The binder, a nanobody, covers an arginine-rich surface of the ribonuclease P protein component from Thermodesulfobacteriota. There a basic helix lies beside strands that present both charged and hydrophobic side chains.

Target sequence: MSKVKNYPLPGAARVKTGKEFAEIRRRGRLFRTPHFLVYVHKNGTSQSRLGLTVSRKVGNAVKRNRVKRLLRECYRIHLQKQMVGYDLSIIARSGAHLLSFAQVVPELQERLGGKKV

Starting nanobody: QVQLVESGGGSVQAGGSLRLSCVASGDINDDWAVGWFRQAPGKEREGVAALDGVLDTTYYADSVKGRFTVSLDNAKNTVYLQMNSLKPEDTALYYCAASRDGKGLELRPEDYKYWGQGTQVTVSA

This is the structural model for those sequences.
Amino acid sequence: MSKVKNYPLPGAARVKTGKEFAEIRRRGRLFRTPHFLVYVHKNGTSQSRLGLTVSRKVGNAVKRNRVKRLLRECYRIHLQKQMVGYDLSIIARSGAHLLSFAQVVPELQERLGGKKV
Amino acid sequence: QVQLVESGGGSVQAGGSLRLSCVASGDINDDWAVGWFRQAPGKEREGVAALDGVLDTTYYADSVKGRFTVSLDNAKNTVYLQMNSLKPEDTALYYCAASRDGKGLELRPEDYKYWGQGTQVTVSA
């Protein structure tokens, strides 16, 4: 099992404010997976951005931070280039902390990679 | 499909308290936004309080902050609105509403898909 490394995103690639998160959720298209809610919204730029929310139902801070790291790594490696011009907001739900990186990647790619937003 | 049934409305003097209940016919869990809206005669329906289980966030209209509390009892599939320090201006038909797709982030009625029939609250001076 590969260890998850911390690959922080630069500030320009992060959704930053509560107003921005609310707009993405309100106006974006929802893609639902077993462990995630993924909202996708055009941002009118040449940038791809990621916002992460991990529900308290996932677990303690250690579990939540691990899920965040898995999602950032998946986004950077597998999603970011195909999502240029879009903001992605991913909300992790109950059970997400049990997933390995190898399980997270196909769960998100299958739902998102099959169609452009 | 979810059905919502409100109860607990009635008449009360200003300064009093009421607790509204909304029972859901299906499981309402952390994937749902649930909330309370009200409509006085001749006015538009307005948001009162909402609980967004997806983000674990509550929203309140400025006019009710500090007086009203929204909560959810998952075991009973029941949403509550505790209303304290009631004012005549709170008189209205109160509706319970729910949405699953996570669109009910705020107190916007258009984001909610399922609605109850309403329960009347009348606050006398």
């Amino acid at each position: 099992m590969s260890k998850v490394k911390n690959y922080p995103l630069p500030g320009a690639a992060r959704v930053k404010t509560g107003k921005e998160f609310a707009e993405i959720r309100r106006r974006g298209r929802l893609f639902r997976t077993p462990h995630f809610l993924v909202y996708v919204h055009k941002n009118g730029t040449s940038q791809s951005r990621l916002g992460l929310t991990v529900s308290r139902k996932v677990g303690n801070a250690v579990k939540r931070n691990r899920v965040k790291r898995l999602l950032r790594e998946c986004y950077r490696i597998h999603l970011q280039k195909q999502m240029v011009g879009y903001d992605l907001s991913i909300i992790a739900r109950s059970g997400a902390h049990l997933l390995s990186f190898a399980q997270v990647v196909p769960e998100l790619q299958e739902r998102l990679g099959g169609k452009k937003v | 499909q979810v059905q919502l049934v409100e109860s607990g409305g009635g008449s009360v003097q200003a300064g009093g308290s009421l607790r509204l209940s909304c029972v859901a016919s299906g499981d309402i869990n952390d994937d749902w936004a649930v909330g309370w809206f009200r409509q006085a005669p001749g006015k538009e329906r307005e948001g009162v309080a909402a609980l967004d289980g997806v983000l674990d966030t509550t929203y309140y209209a400025d006019s009710v902050k500090g007086r009203f509390t929204v909560s959810l009892d998952n075991a009973k599939n029941t949403v509550y609105l505790q209303m304290n320090s009631l004012k005549p201006e709170d008189t209205a038909l109160y509706y319970c509403a729910a949405s699953r797709d996570g669109k009910g982030l705020e107190l916007r009625p258009e984001d909610y898909k399922y609605w109850g029939q309403g329960t009347q609250v009348t606050v006398s001076a």

All structures and effects on binding described here are computational predictions, not measurements. Numbering is sequential along each chain, and residues belong to the binder unless assigned to the target.

## Round 1

The p.Asp30Ser variant is predicted to bind about as well as the starting design, which remains the current lead. In CDR1, Asp30 rests against target Lys57, which serine only grazes. The salt bridge from Glu106 to target Arg26 also disappears, suggesting that neither contact is decisive here.

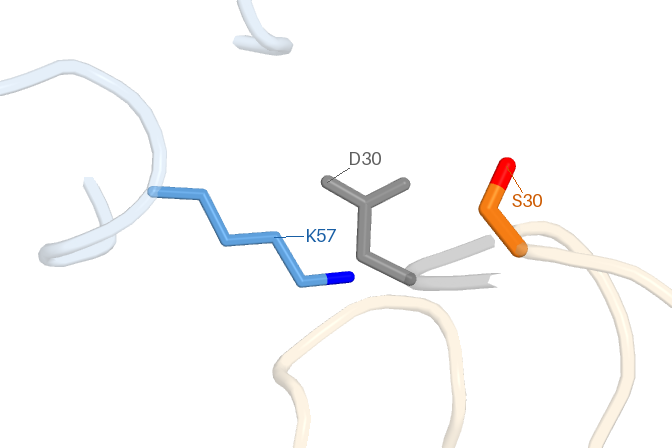
The p.Asp30Ser site, with the old side chain in gray, the new one in orange and target Lys57 in blue. The close-ups each come from a single predicted structure, whose polar contacts are dashed; the text follows the consensus of the predictions, so the two can differ.

## Round 2

Introducing p.Asp30Trp + p.Leu105Gln + p.Glu106Tyr impairs predicted binding. Besides adding bulk near target Lys57, the set makes the CDR3 side chain against target Ala22 and Arg25 polar and removes the acid paired with target Arg26. The variant cannot be placed reliably, so its new contacts are unknown.

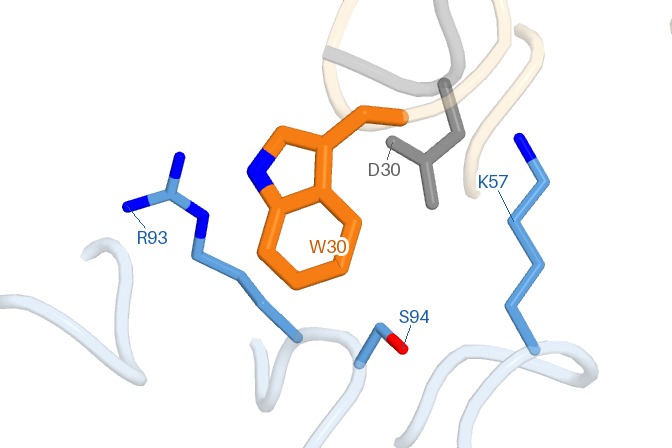
The p.Asp30Trp site with target Lys57, Arg93 and Ser94.

## Round 3

In silico, the affinity of p.Asp31Met declines relative to the current lead. Asp31 in CDR1 forms salt bridges with target Arg32 and Arg93. Neutral methionine can replace neither, which plausibly explains the decline, although its own position is uncertain.

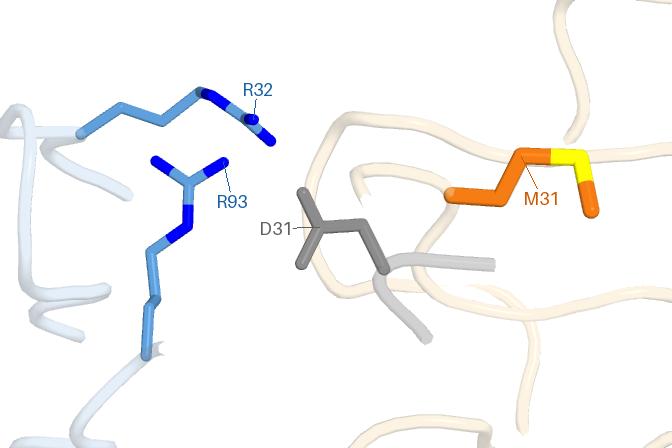
The p.Asp31Met site with target Arg32 and Arg93.

## Round 4

With p.Asp101Leu + p.Gly102Ala in CDR3, affinity is expected to be lower. In the current lead, Asp101 touches target Leu30, and the backbones of residues 101 and 102 hydrogen-bond to target Tyr39 and Arg25, respectively. No dependable pose emerges; a methyl group at 102 might disturb this close backbone approach.

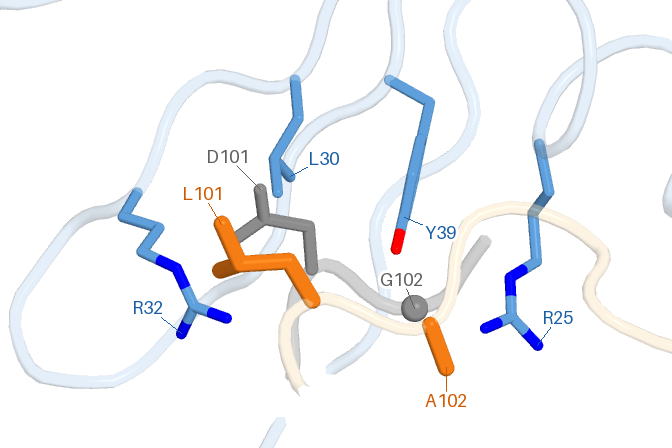
The p.Asp101Leu + p.Gly102Ala sites with target Arg25, Leu30, Arg32 and Tyr39.

## Round 5

The p.Asp52Arg + p.Arg100Lys + p.Gly102Asn variant is predicted to bind less avidly than the current lead. Asp52 in CDR2 pairs with target Arg25, which an arginine could repel. Lysine retains the positive charge near target Arg32, while asparagine replaces the glycine bonded to target Arg25. The resulting geometry is unresolved.

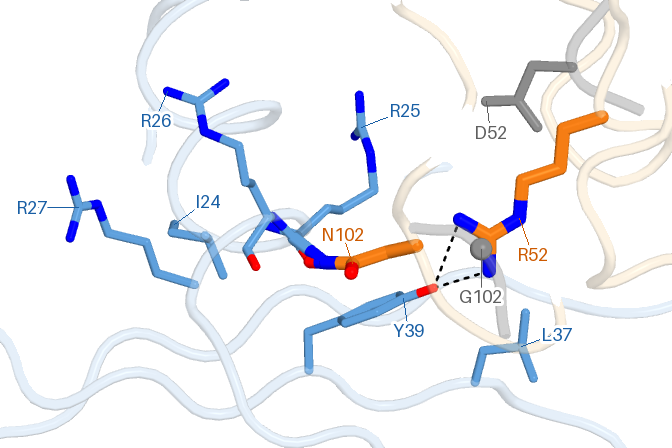
The p.Asp52Arg + p.Gly102Asn sites with target residues including Arg25, Leu37 and Tyr39.

## Round 6

In this binder, p.Leu55Gln + p.Asp101Val weakens modelled binding. Leu55 in CDR2 lies against target Arg25 and Thr53, where polar glutamine may fit less well. Branched valine could also strain the backbone bond from position 101 to target Tyr39, but the model is too uncertain to show either effect.

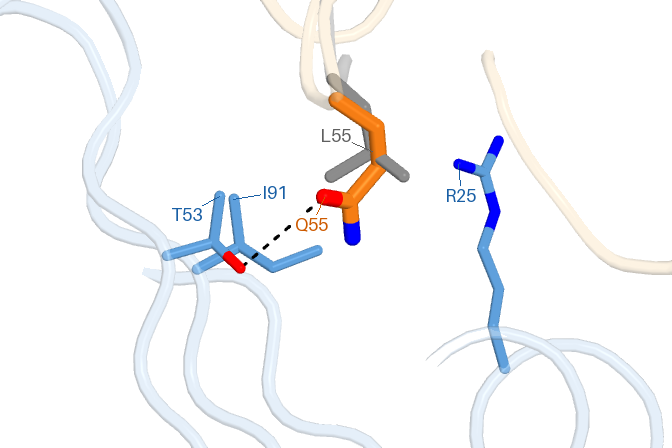
The p.Leu55Gln site with target Arg25, Thr53 and Ile91.

## Round 7

Computed affinity falls with p.Asp31Phe + p.Leu55Phe. Neither ring is placed with confidence. As in round 3, the charge that engages target Arg32 and Arg93 is removed, so the result says little about whether a ring fits at position 55, beside target Thr53.

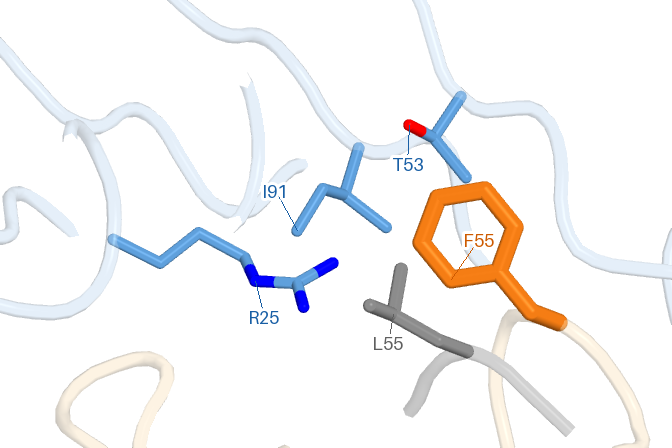
The p.Leu55Phe site with target Arg25, Thr53 and Ile91.

## Round 8

Once p.Lys103Tyr + p.Leu105Ile is in CDR3, predicted affinity is lower. Lys103 donates hydrogen bonds to the backbone of target Arg25 and Gly28, which a rigid tyrosine may not reproduce. Isoleucine also reshapes the side chain facing target Ala22. No trustworthy arrangement is found for the pair.

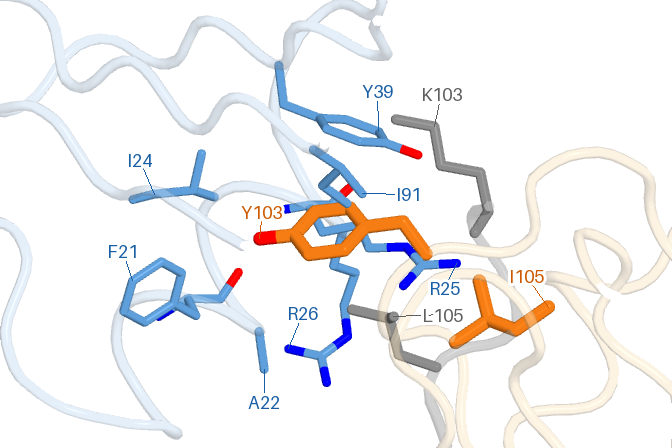
The p.Lys103Tyr + p.Leu105Ile variant laid onto the current lead's pose, with target residues including Ala22, Arg25 and Arg26.

## Round 9

The p.Asp56Tyr + p.Leu105Ser variant is expected to bind less tightly than the current lead. It gives up a CDR2 salt bridge to target Arg56 and most of the nonpolar surface meeting target Ala22 and Arg25. Either loss could matter, and the new interface is poorly defined.

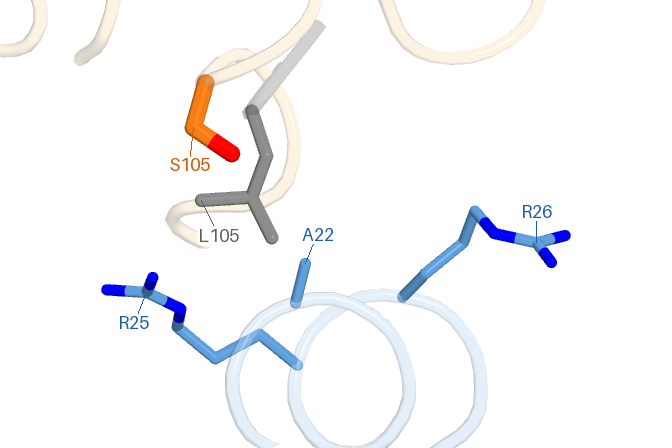
The p.Leu105Ser site with target Ala22, Arg25 and Arg26.

## Round 10

Introducing p.Lys103Arg + p.Gly104Leu greatly improves predicted binding, and this variant becomes the current lead. Gly104 has no stable contact, whereas leucine lies against target Ala22 and Arg25 and forms a backbone-to-backbone hydrogen bond with the latter. Arg103 trades the lysine's hydrogen bonds for packing against that same arginine. An arginine's aliphatic stem suits a nonpolar partner, so better coverage of the helix may explain the gain, although neither substitution is tested alone.

Elsewhere, Asp30 leaves target Lys57 to pair with target Arg93, and Leu55 loses touch with target Arg25. The backbone bond to target Tyr39 passes from Asp101 to Gly102, while the Asp101 backbone engages target Arg32.

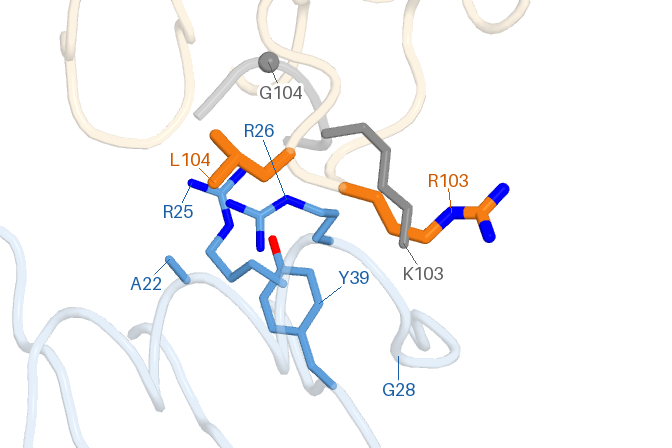
The p.Lys103Arg + p.Gly104Leu sites with target Ala22, Arg25, Arg26, Gly28 and Tyr39.

## Round 11

In silico, p.Val54Asp drops affinity far below that of the current lead. Val54 in CDR2 nestles against target Arg25, Leu37 and Ile91. Aspartate finds no reliable placement, probably because burying a charge on this hydrophobic patch is costly even within a basic surface.

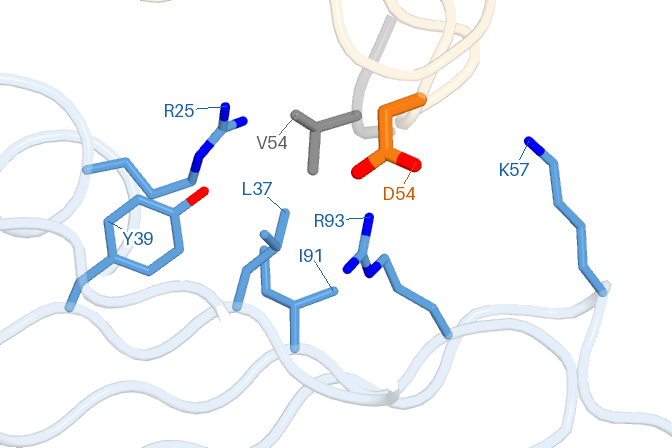
The p.Val54Asp variant superposed on the current lead's pose, with target residues including Arg25, Leu37 and Ile91.

## Round 12

With p.Leu104Tyr in the sequence, affinity is expected to be much lower. Leucine fits against target Ala22 and Arg25, whereas the tyrosine variant has no convincing pose. Its larger, polar-tipped ring may be unable to sit as closely against the helix.

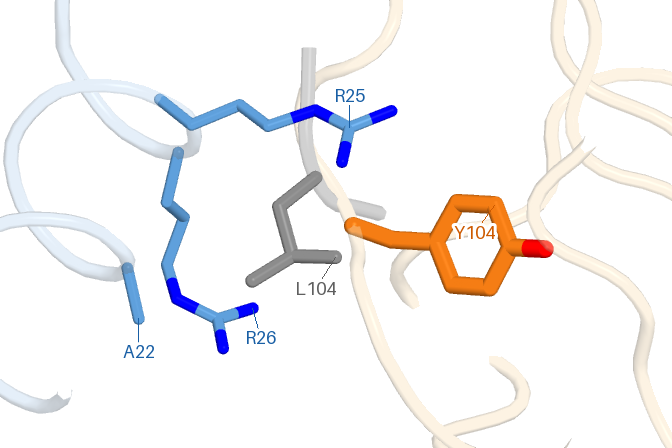
The p.Leu104Tyr site with target Ala22, Arg25 and Arg26.

## Round 13

The p.Thr57Ser + p.Asp101Ser + p.Arg103His variant is predicted to bind far less avidly than the current lead. Thr57 in CDR2 has no persistent contact, the Asp101 backbone bonds to target Arg32, and Arg103 leans on target Arg25. The shorter, stiffer histidine may fit poorly, but the uncertain structure leaves the cause open.

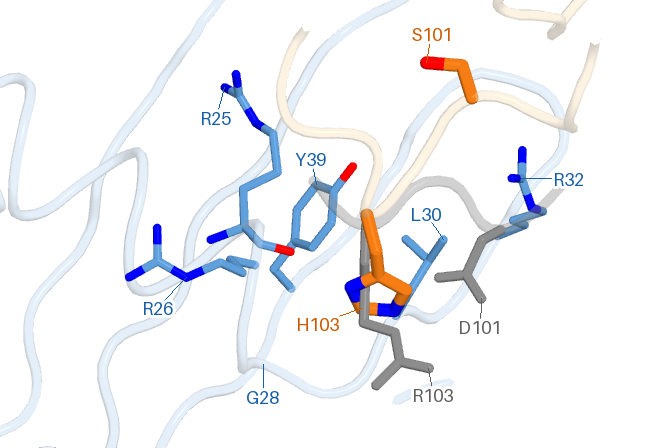
The p.Asp101Ser + p.Arg103His sites with target residues including Arg25, Gly28 and Arg32.

## Round 14

Placed in CDR2, p.Gly53Leu improves modelled binding and is carried forward. Glycine makes no lasting contact, leucine only brushes target Lys57, and the backbone bond from Asp101 to target Arg32 is lost. These contacts do not explain the gain.

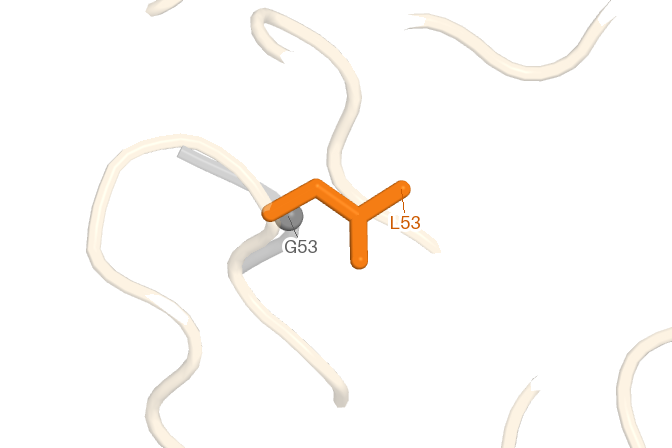
The p.Gly53Leu site, with no target residue close enough to be drawn.

## Round 15

The computed affinity of p.Asp52Gln + p.Val54Met + p.Asp56Tyr declines sharply from that of the current lead. CDR2 loses the acids paired with target Arg25 and Lys57, the latter now being the partner of Asp56. Methionine may also crowd target Leu37 and Ile91. No credible pose distinguishes these possibilities.

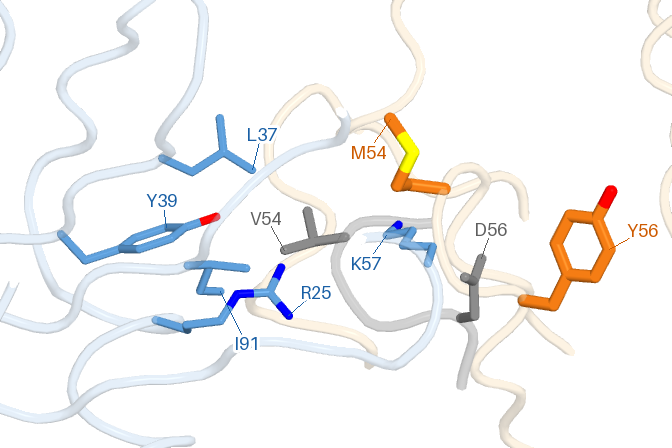
The p.Val54Met + p.Asp56Tyr sites overlaid on the current lead's pose, with target residues including Leu37, Lys57 and Ile91.

## Round 16

Once p.Asp101Ser + p.Arg103Gln + p.Lys113Asn is in CDR3, predicted affinity is higher, and all three substitutions are kept. In the preceding lead, Asp101 and Arg103 only skim the target. Ser101 restores the backbone bond to target Arg32, while Gln103 bonds through its backbone to target Arg25 and through its side chain to the backbone of target Gly28. Position 113 has no steady contact before or after.

The Leu53 backbone also gains a bond to target Lys57 and Leu104 reaches target Arg26, although Arg100 approaches the like-charged target Arg32. Ser101 appears in round 13 too, so the opposite outcomes presumably reflect its companion substitutions.

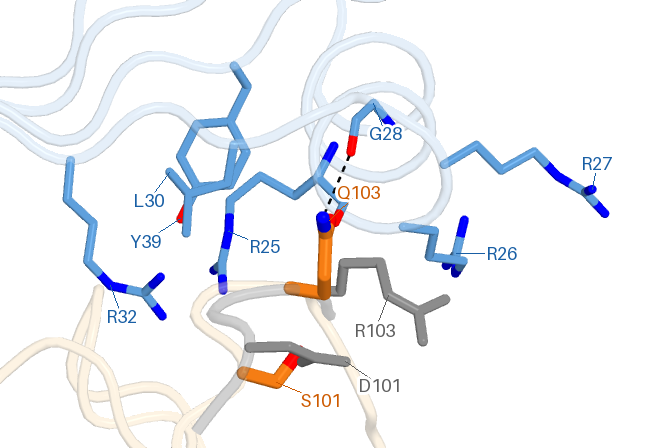
The p.Asp101Ser + p.Arg103Gln sites with target residues including Arg25, Gly28 and Arg32.

## The resulting interface

The best design is that of round 16, carrying p.Gly53Leu + p.Asp101Ser + p.Lys103Gln + p.Gly104Leu + p.Lys113Asn. It is predicted to bind far better than the starting nanobody, with moderate confidence in its interface.

Final sequence: QVQLVESGGGSVQAGGSLRLSCVASGDINDDWAVGWFRQAPGKEREGVAALDLVLDTTYYADSVKGRFTVSLDNAKNTVYLQMNSLKPEDTALYYCAASRSGQLLELRPEDYNYWGQGTQVTVSA

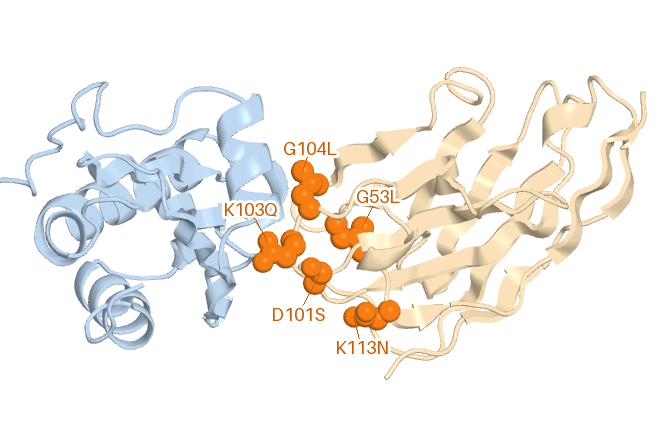
The final complex, with the target in pale blue, the binder in pale orange and the substituted side chains as orange spheres.

The predictions favor acids around a compact hydrophobic contact. Aspartates at 30, 31, 52 and 56 pair with target Arg93, Arg32, Arg25 and Lys57, respectively, and Glu106 with target Arg26; Asp31 has the most direct support. Nonpolar Val54 and Leu55 together cover target Leu37, Thr53 and Ile91, and leucine is preferred to glycine at 53 for reasons that remain unclear.

In CDR3, the models favor backbone hydrogen bonds along residues 100 to 104, with glycine at 102, a flexible polar side chain at 103 and leucine at 104 against the target helix. They argue against a hydrophobic replacement for Asp31, an acid at 54 and tyrosine at 104. Replacing Gly102, Leu105 or the CDR2 acids also appears unfavorable, though that evidence comes only from combined substitutions.